User: How can a small helical protein grip a site that mixes acidic and basic side chains, exposed loop backbone and nonpolar patches, when every polar group it buries must give up water? My target is gluconokinase, and the binder is an 84-residue minibinder.

Target sequence: MSARKLAAIVVMGVSGAGKTTIAEALAEWLGYTCRDADEFHPPANIAKMSAGTPLTDDDRWPWLRAIAAAIDVAGKTGKPMVVTCSALKHAYRDVLLHGRDDVVFAYLAGSRELIASRLKQRKGHFMPPALLDSQFATLEEPRPDEPVITLDINHPVDQIVDTLVAKLQRER

Starting binder: SKMEEILERMIEALANGKSASAKAARAQLQRLLRRMRRARRLSRRERREVAEEIYGEIAQMMQDFEDEEIVDRMEEIISDVLSQ

This is the structural model for those sequences.
Amino acid sequence: MSARKLAAIVVMGVSGAGKTTIAEALAEWLGYTCRDADEFHPPANIAKMSAGTPLTDDDRWPWLRAIAAAIDVAGKTGKPMVVTCSALKHAYRDVLLHGRDDVVFAYLAGSRELIASRLKQRKGHFMPPALLDSQFATLEEPRPDEPVITLDINHPVDQIVDTLVAKLQRER
Amino acid sequence: SKMEEILERMIEALANGKSASAKAARAQLQRLLRRMRRARRLSRRERREVAEEIYGEIAQMMQDFEDEEIVDRMEEIISDVLSQ
């Protein structure tokens, strides 16, 4: 069975969904490079973060376009990548996709309750409810017309990766 | 204060981070620590209000960073200190 030729897989979801863990395991399995979306912030965003000034969507567009440019390089060089990015809004996913047909989003889906309970279990109880609520309030669930593979995070990491790989090989 | 300990441990945890985002987080945390230390001159109620404001700024920082390792480490530190 021939593998689908991809430029990138974007591992998306709310904070606490396990994006980095899945992305690293997936990249290792596929022999892809693994990159973090924070690598792509322009200096102006880094300056705002250093000053404690919240980022706005106007700050996010050049950052998302930089990731999209890296996806273009990955496609051109034949060196596909896995990148973690929360990508919570449809408009953000549109910029990342930028009309390509060789990019897939791996959406790590879990209920608010499941994610909250997992965060509490790590060395006792602590996650501010407002932070997780804000993440879910921002999340625009993928639409059926988006190139998204949805993965239930209520499974061990290796099972999630196996499911994702199987779905990538199916293409359909 | 517990907030000062949280901030101190977060700054230490990010001391070896070489990414621009890790350095940005550390710089903001250092400013928050200075602000919490200056609050020592305030009443107990006023100090609690400053700590609550700083907690909100930490939460906002956690929303702006995509690096789950930074965010997870911050959450672990908060949990450890508050469970003492």

Reply: Buried polar groups generally need new partners, while nonpolar groups need a matching shape. All structures and binding changes here come from computation, with none measured. Each mutant carries swaps in the binder and is compared with the parent sequence, meaning the best design so far.

User: What does Q63T do in the third helix?

Reply: It scores about level with the parent sequence, which stays in place. Binder Q63 rests against target L131 and hydrogen-bonds to S134, whereas the shorter threonine only grazes them. Binder E76 picks up a contact with target K123, which may offset the loss.

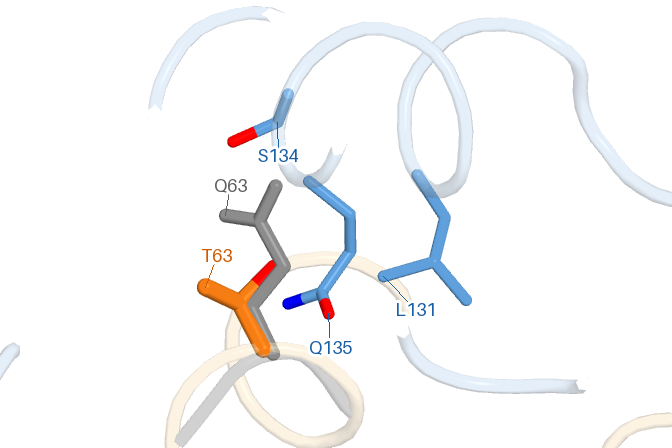
Q63T, with the old side chain in gray, the new one in orange, and target L131, S134 and Q135 in blue. Dashes in these pictures mark polar contacts in a single prediction; the text goes by what most predictions agree on, which may be fewer bonds.

User: What about A24S+I78D?

Reply: The modelled interaction gets weaker. Binder A24, in the second helix, fits against target M49 and S50, and binder I78, in the fourth, meets target F126. The mutant has no reliable pose. Polar groups probably suit these largely nonpolar contacts poorly, but neither swap is tested alone.

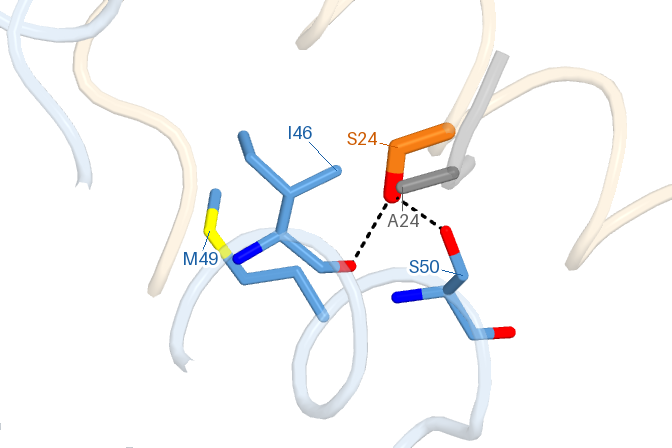
A24S beside target I46, M49 and S50.

User: How does E66L fare, in the loop before the fourth helix?

Reply: It scores below the parent sequence. Binder E66 nestles among target A37, D38, W63 and S86. It hydrogen-bonds to the side chain and backbone of S86, and its own backbone bonds to D38. The mutant cannot be placed confidently, but leucine's inability to replace the carboxylate's hydrogen bonds is a likely cause.

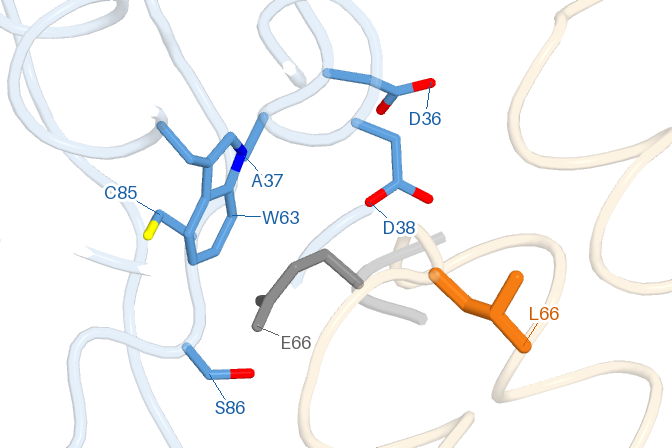
E66L among target A37, D38, W63 and S86.

User: And E66I?

Reply: The modelled interaction becomes far weaker, again without a dependable pose. Isoleucine also offers target S86 no polar side chain. Branching close to the backbone might additionally strain the binder's loop, though no contacts are available to explain the larger drop.

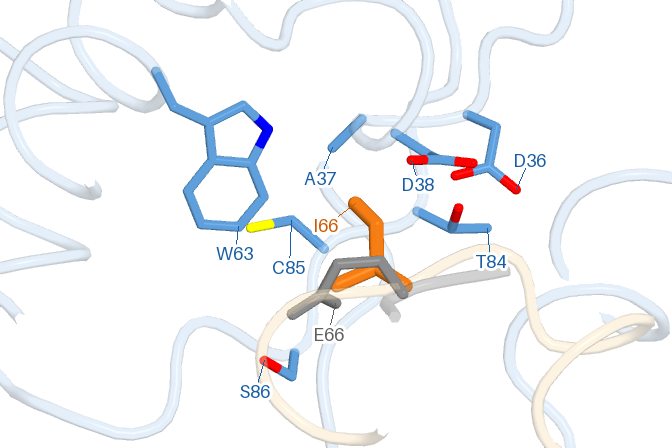
E66I with target A37, D38, W63 and S86.

User: What happens with E66W+E69L?

Reply: This mutant scores below the parent sequence, and its placement is uncertain. E69L removes a fourth-helix acid that lies near target E24, which should ease repulsion. Any such benefit seems outweighed, plausibly because bulky tryptophan cannot reproduce the bonds from binder E66 to target S86.

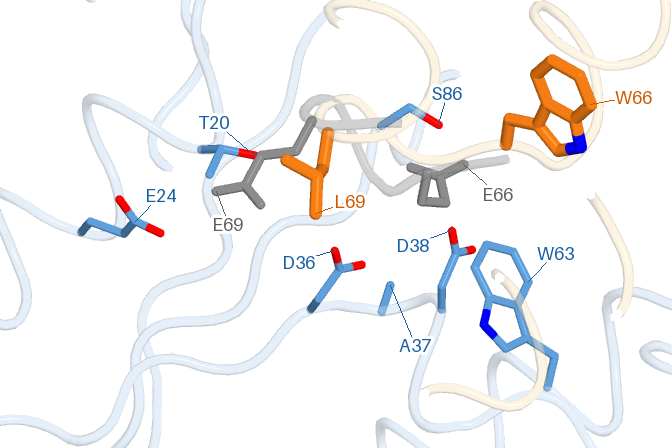
E66W+E69L laid onto the parent's pose, near target T20, E24, D38, W63 and S86.

User: How about R31W+E68Q?

Reply: Predicted binding weakens. Binder R31, in the second helix, hydrogen-bonds to the backbone of target S50 and A51. Binder E68, at the start of the fourth, forms a salt bridge with target K19 and bonds to the backbone of K19 and T20. No clear pose emerges, and losing either charged group could be responsible.

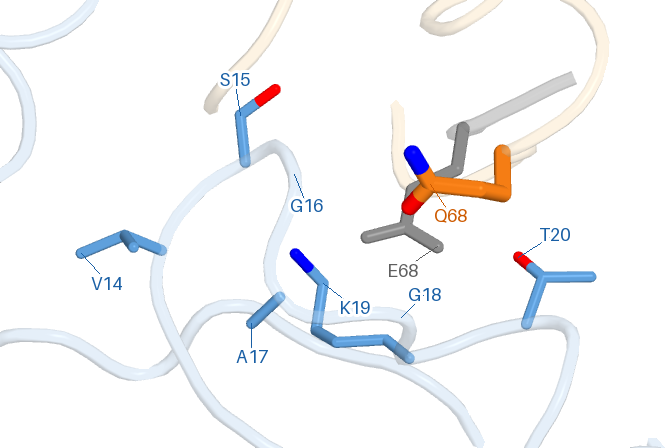
E68Q beside the target stretch from V14 to T20.

User: What if both loop acids change, with E66R+D67L?

Reply: The result is a weaker modelled interaction. Binder D67 sits close to target D36, a like charge, so a neutral replacement might seem helpful. But E66R puts a long, positive side chain where glutamate bonds to target S86, which probably disrupts that fit. The pose is too uncertain to show new contacts, and leucine's share of the loss is unknown.

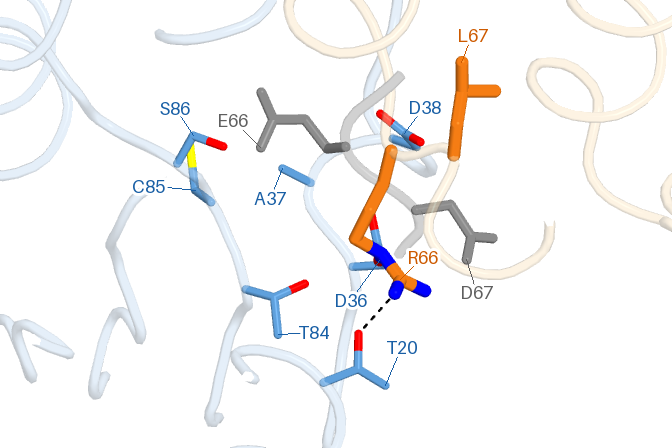
E66R+D67L near target D36, A37, D38 and S86.

User: What does Q28D do?

Reply: It scores below the parent sequence. Binder Q28, in the second helix, lies against target G52. Aspartate is shorter and charged, so it may reach less well or cost more to strip of water. Without a trustworthy pose, both remain guesses.

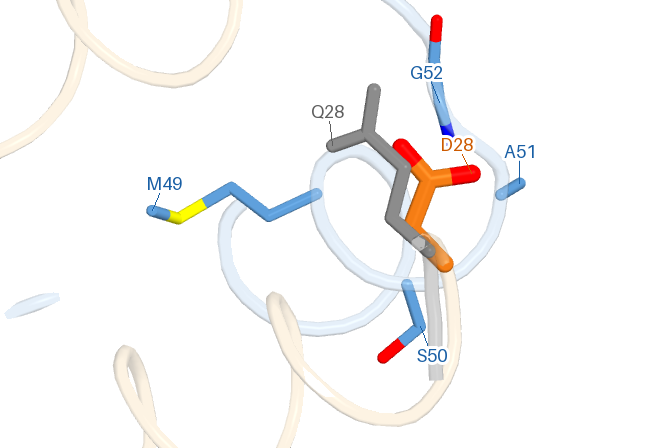
Q28D near target M49, S50, A51 and G52.

User: Where does D72M+L82F land, with both swaps in the fourth helix?

Reply: The modelled interaction is essentially unchanged, and the parent sequence is kept. Binder D72 gives up a salt bridge with target R122, while methionine lies against both L119 and R122. Binder L82 touches target F126, but phenylalanine finds no lasting partner. Elsewhere, binder E76 meets target K123, and binder E69 is no longer close to target E24. The gains and losses may roughly cancel.

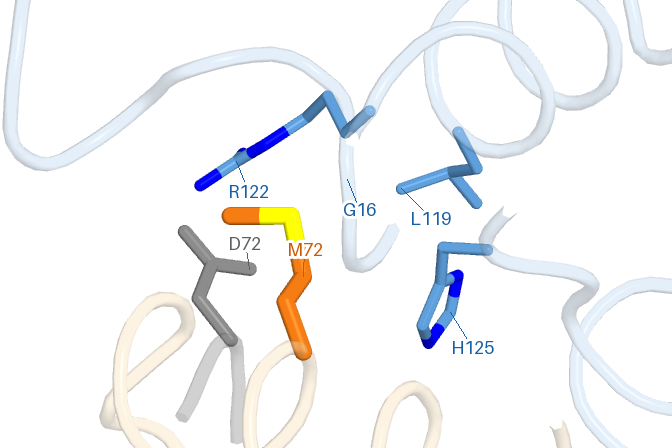
D72M beside target G16, L119, R122 and H125.

User: And A20F+S21H, in the second helix?

Reply: The modelled interaction weakens. Binder A20 touches target I46, and binder S21 touches target D38. Replacing both small side chains with rings may crowd this surface, although the mutant has no settled placement to confirm that.

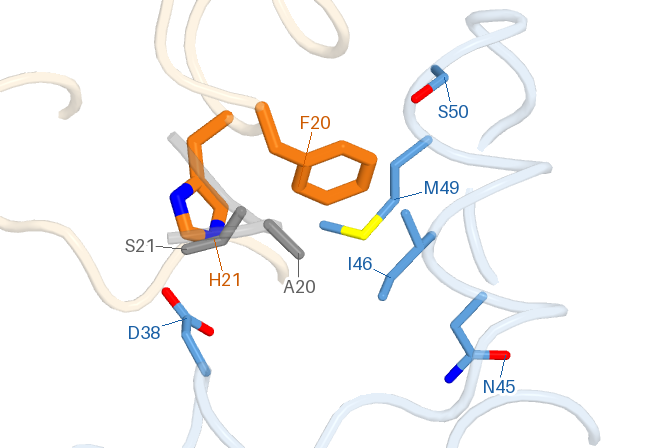
A20F+S21H with target D38, I46 and M49.

User: What about S21T?

Reply: It scores above the parent sequence and takes its place. Binder T21 keeps the contact with target D38 and also reaches M49. Threonine adds only a methyl group to serine, so a little extra nonpolar packing against the methionine is the likely benefit.

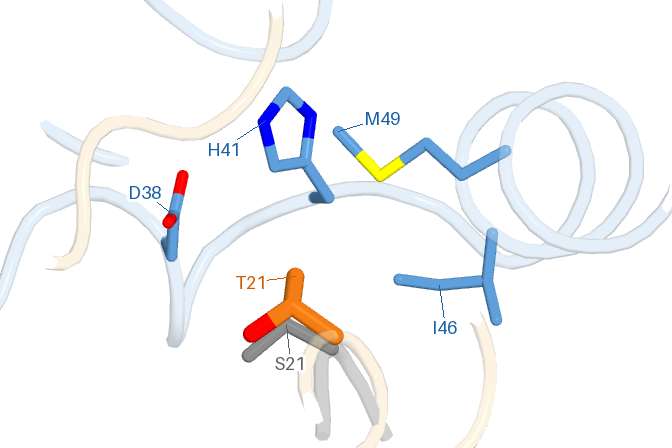
S21T among target D38, H41, I46 and M49.

User: How does A59L+E69R compare?

Reply: The modelled interaction gets stronger, and both swaps join T21 in the parent sequence. Beforehand, neither binder A59, in the third helix, nor binder E69 holds a consistent contact. Leucine now reaches target P128, a suitable nonpolar partner, while arginine rests on target T20 and forms a salt bridge with E24. Binder E75 also comes against P128. Both swaps look useful, but their contributions cannot be separated.

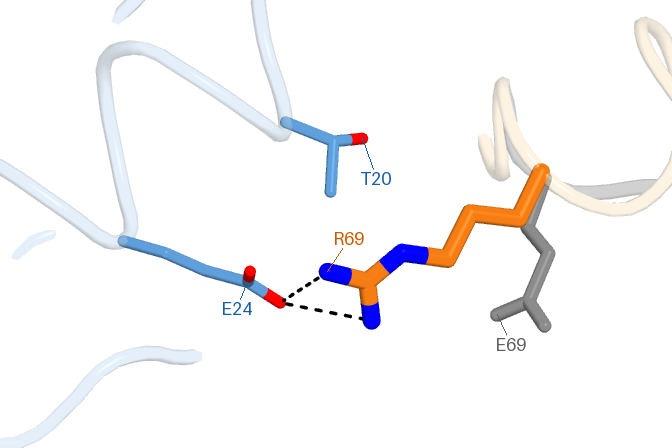
E69R beside target T20 and E24.

User: What comes of T21V+F65I?

Reply: This mutant scores far above the parent sequence and replaces it. Binder V21 touches target D38 and M49 just as threonine does, with a methyl in place of the hydroxyl. In the binder's loop, F65 leans on target M49, whereas I65 only brushes D38. The contacts alone do not explain so large a gain. Valine may be easier to bury, or removing the ring may relieve crowding around M49, but neither swap is isolated.

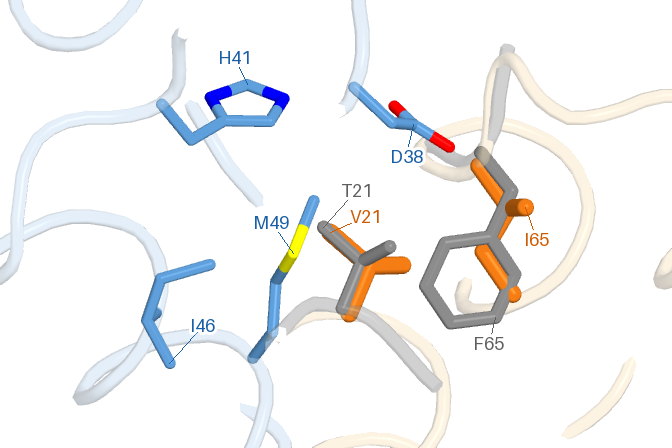
T21V+F65I with target D38, H41, I46 and M49.

User: What does D64W+E68Y do?

Reply: It makes the modelled interaction far weaker. Binder D64, at the end of the third helix, bonds to the backbone of target L55 and pairs with R60. Tryptophan touches target H41, L55, T56 and R60 but makes neither polar link. Binder E68 in this parent bonds to the backbone of target G16, G18, K19 and T20 and pairs with the charge of K19, whereas tyrosine merely lies against S15 and K19. Binder S79 and S83 gain contacts with target M127 and H125, respectively, yet added packing apparently cannot repay the loss of two well-partnered carboxylates.

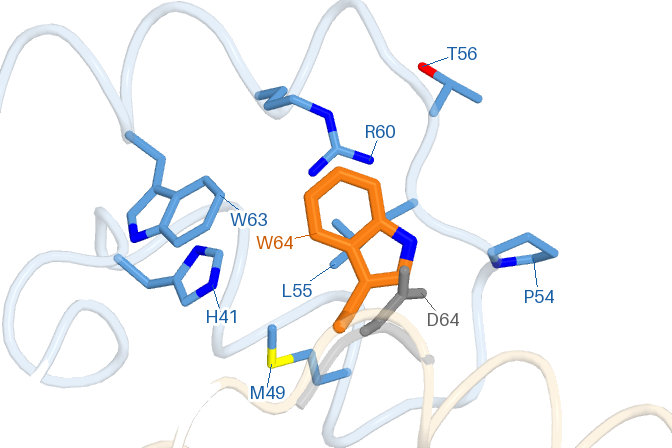
D64W among target H41, L55, T56 and R60.

User: And I65F+E68S?

Reply: The pair scores far below the parent sequence. Restoring binder F65 brings back its contact with target M49. Binder S68 hydrogen-bonds to target T20, but lacks glutamate's backbone bonds and its salt bridge with K19. Serine is probably too short, as well as uncharged, to satisfy that stretch of the target. The returning phenylalanine may also contribute to the drop.

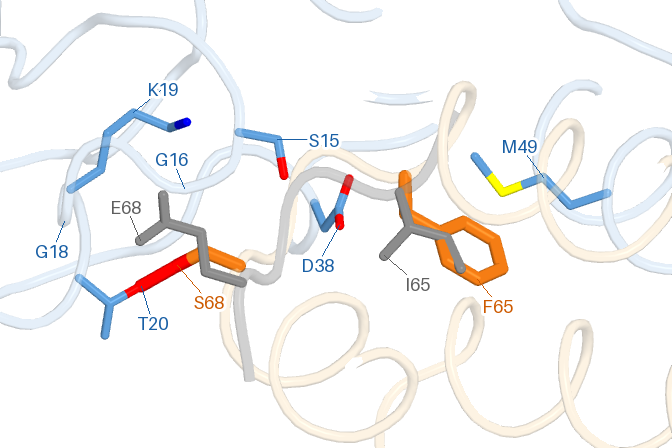
I65F+E68S near target G16, G18, K19, T20, D38 and M49.

User: How does E66K+D80E fare?

Reply: Predicted binding is far weaker, and no convincing pose is found. Lysine reverses the charge at binder position 66 and cannot accept hydrogen bonds from target S86 as glutamate can. Binder D80, in the fourth helix, touches and bonds to target H125, so lengthening it could also matter. The other losses at position 66 make E66K the likelier cause.

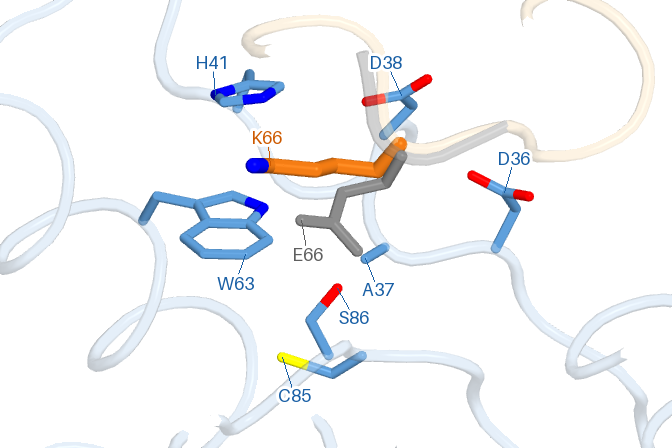
E66K among target A37, D38, W63 and S86.

User: What happens with V21K+R31I?

Reply: It scores far below the parent sequence. Binder K21 still touches target D38 and M49, and even adds a salt bridge with D38. Binder I31 rests on target A51 but loses arginine's bond to the S50 backbone. Binder A27 gains a contact with target S50, while binder Q60 leaves target P54 and binder D64 loses its packing and hydrogen bond with target L55. The swaps may shift the binder enough to cost more than the new salt bridge provides.

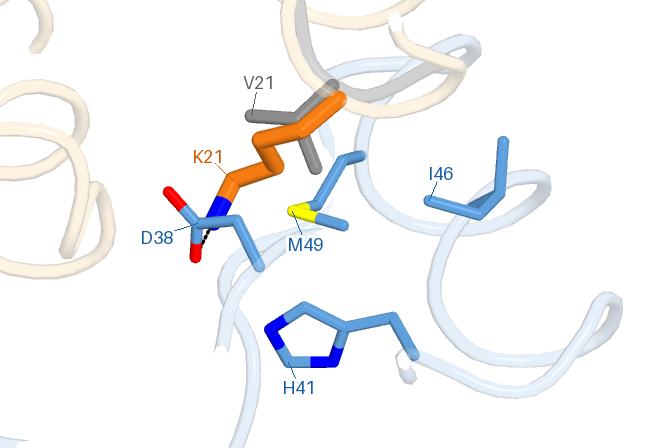
V21K beside target D38, H41, I46 and M49.

User: Which design ranks highest overall?

Reply: The one carrying S21V+A59L+F65I+E69R relative to the start. It scores far above the starting binder, and its interface is predicted with confidence.

Final binder: SKMEEILERMIEALANGKSAVAKAARAQLQRLLRRMRRARRLSRRERREVAEEIYGEILQMMQDIEDERIVDRMEEIISDVLSQ

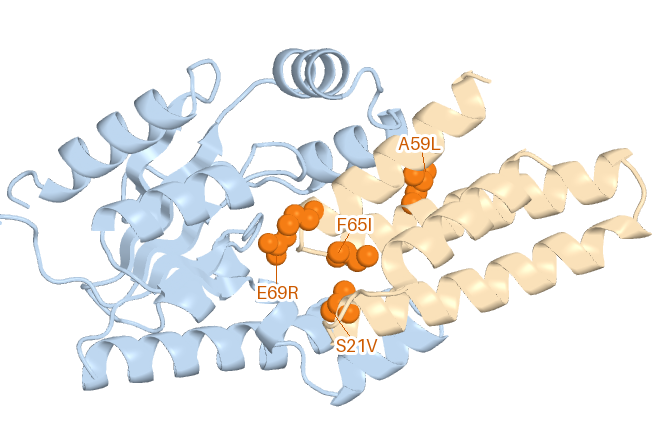
The whole final complex, with the target in pale blue, the binder in pale orange, and side chains that differ from the start as orange spheres.

User: So what does this target want from a binder?

Reply: The predictions favor a core of acidic binder residues with specific partners: E66 bonded to target S86, E68 held by the target backbone from G16 to T20 and by the charge of K19, and D64 linked to target L55 and R60. The evidence is most direct for E66, since the other two change only alongside a second swap.

Around that core, they favor compact side chains on the second helix, with binder A20, V21 and A24 facing target I46, M49 and S50, and with binder Q28 and R31 retained. Isoleucine at binder position 65 is favored together with V21. Leucine at 59, against target P128, is favored together with arginine at 69, opposite target E24.

The predictions argue against replacing the core acids with nonpolar, neutral or positive groups, placing rings at both 20 and 21, shortening Q28 to aspartate, or making both 24 and 78 polar. An added contact or salt bridge seems a poor trade when it displaces hydrogen bonds to the target's backbone.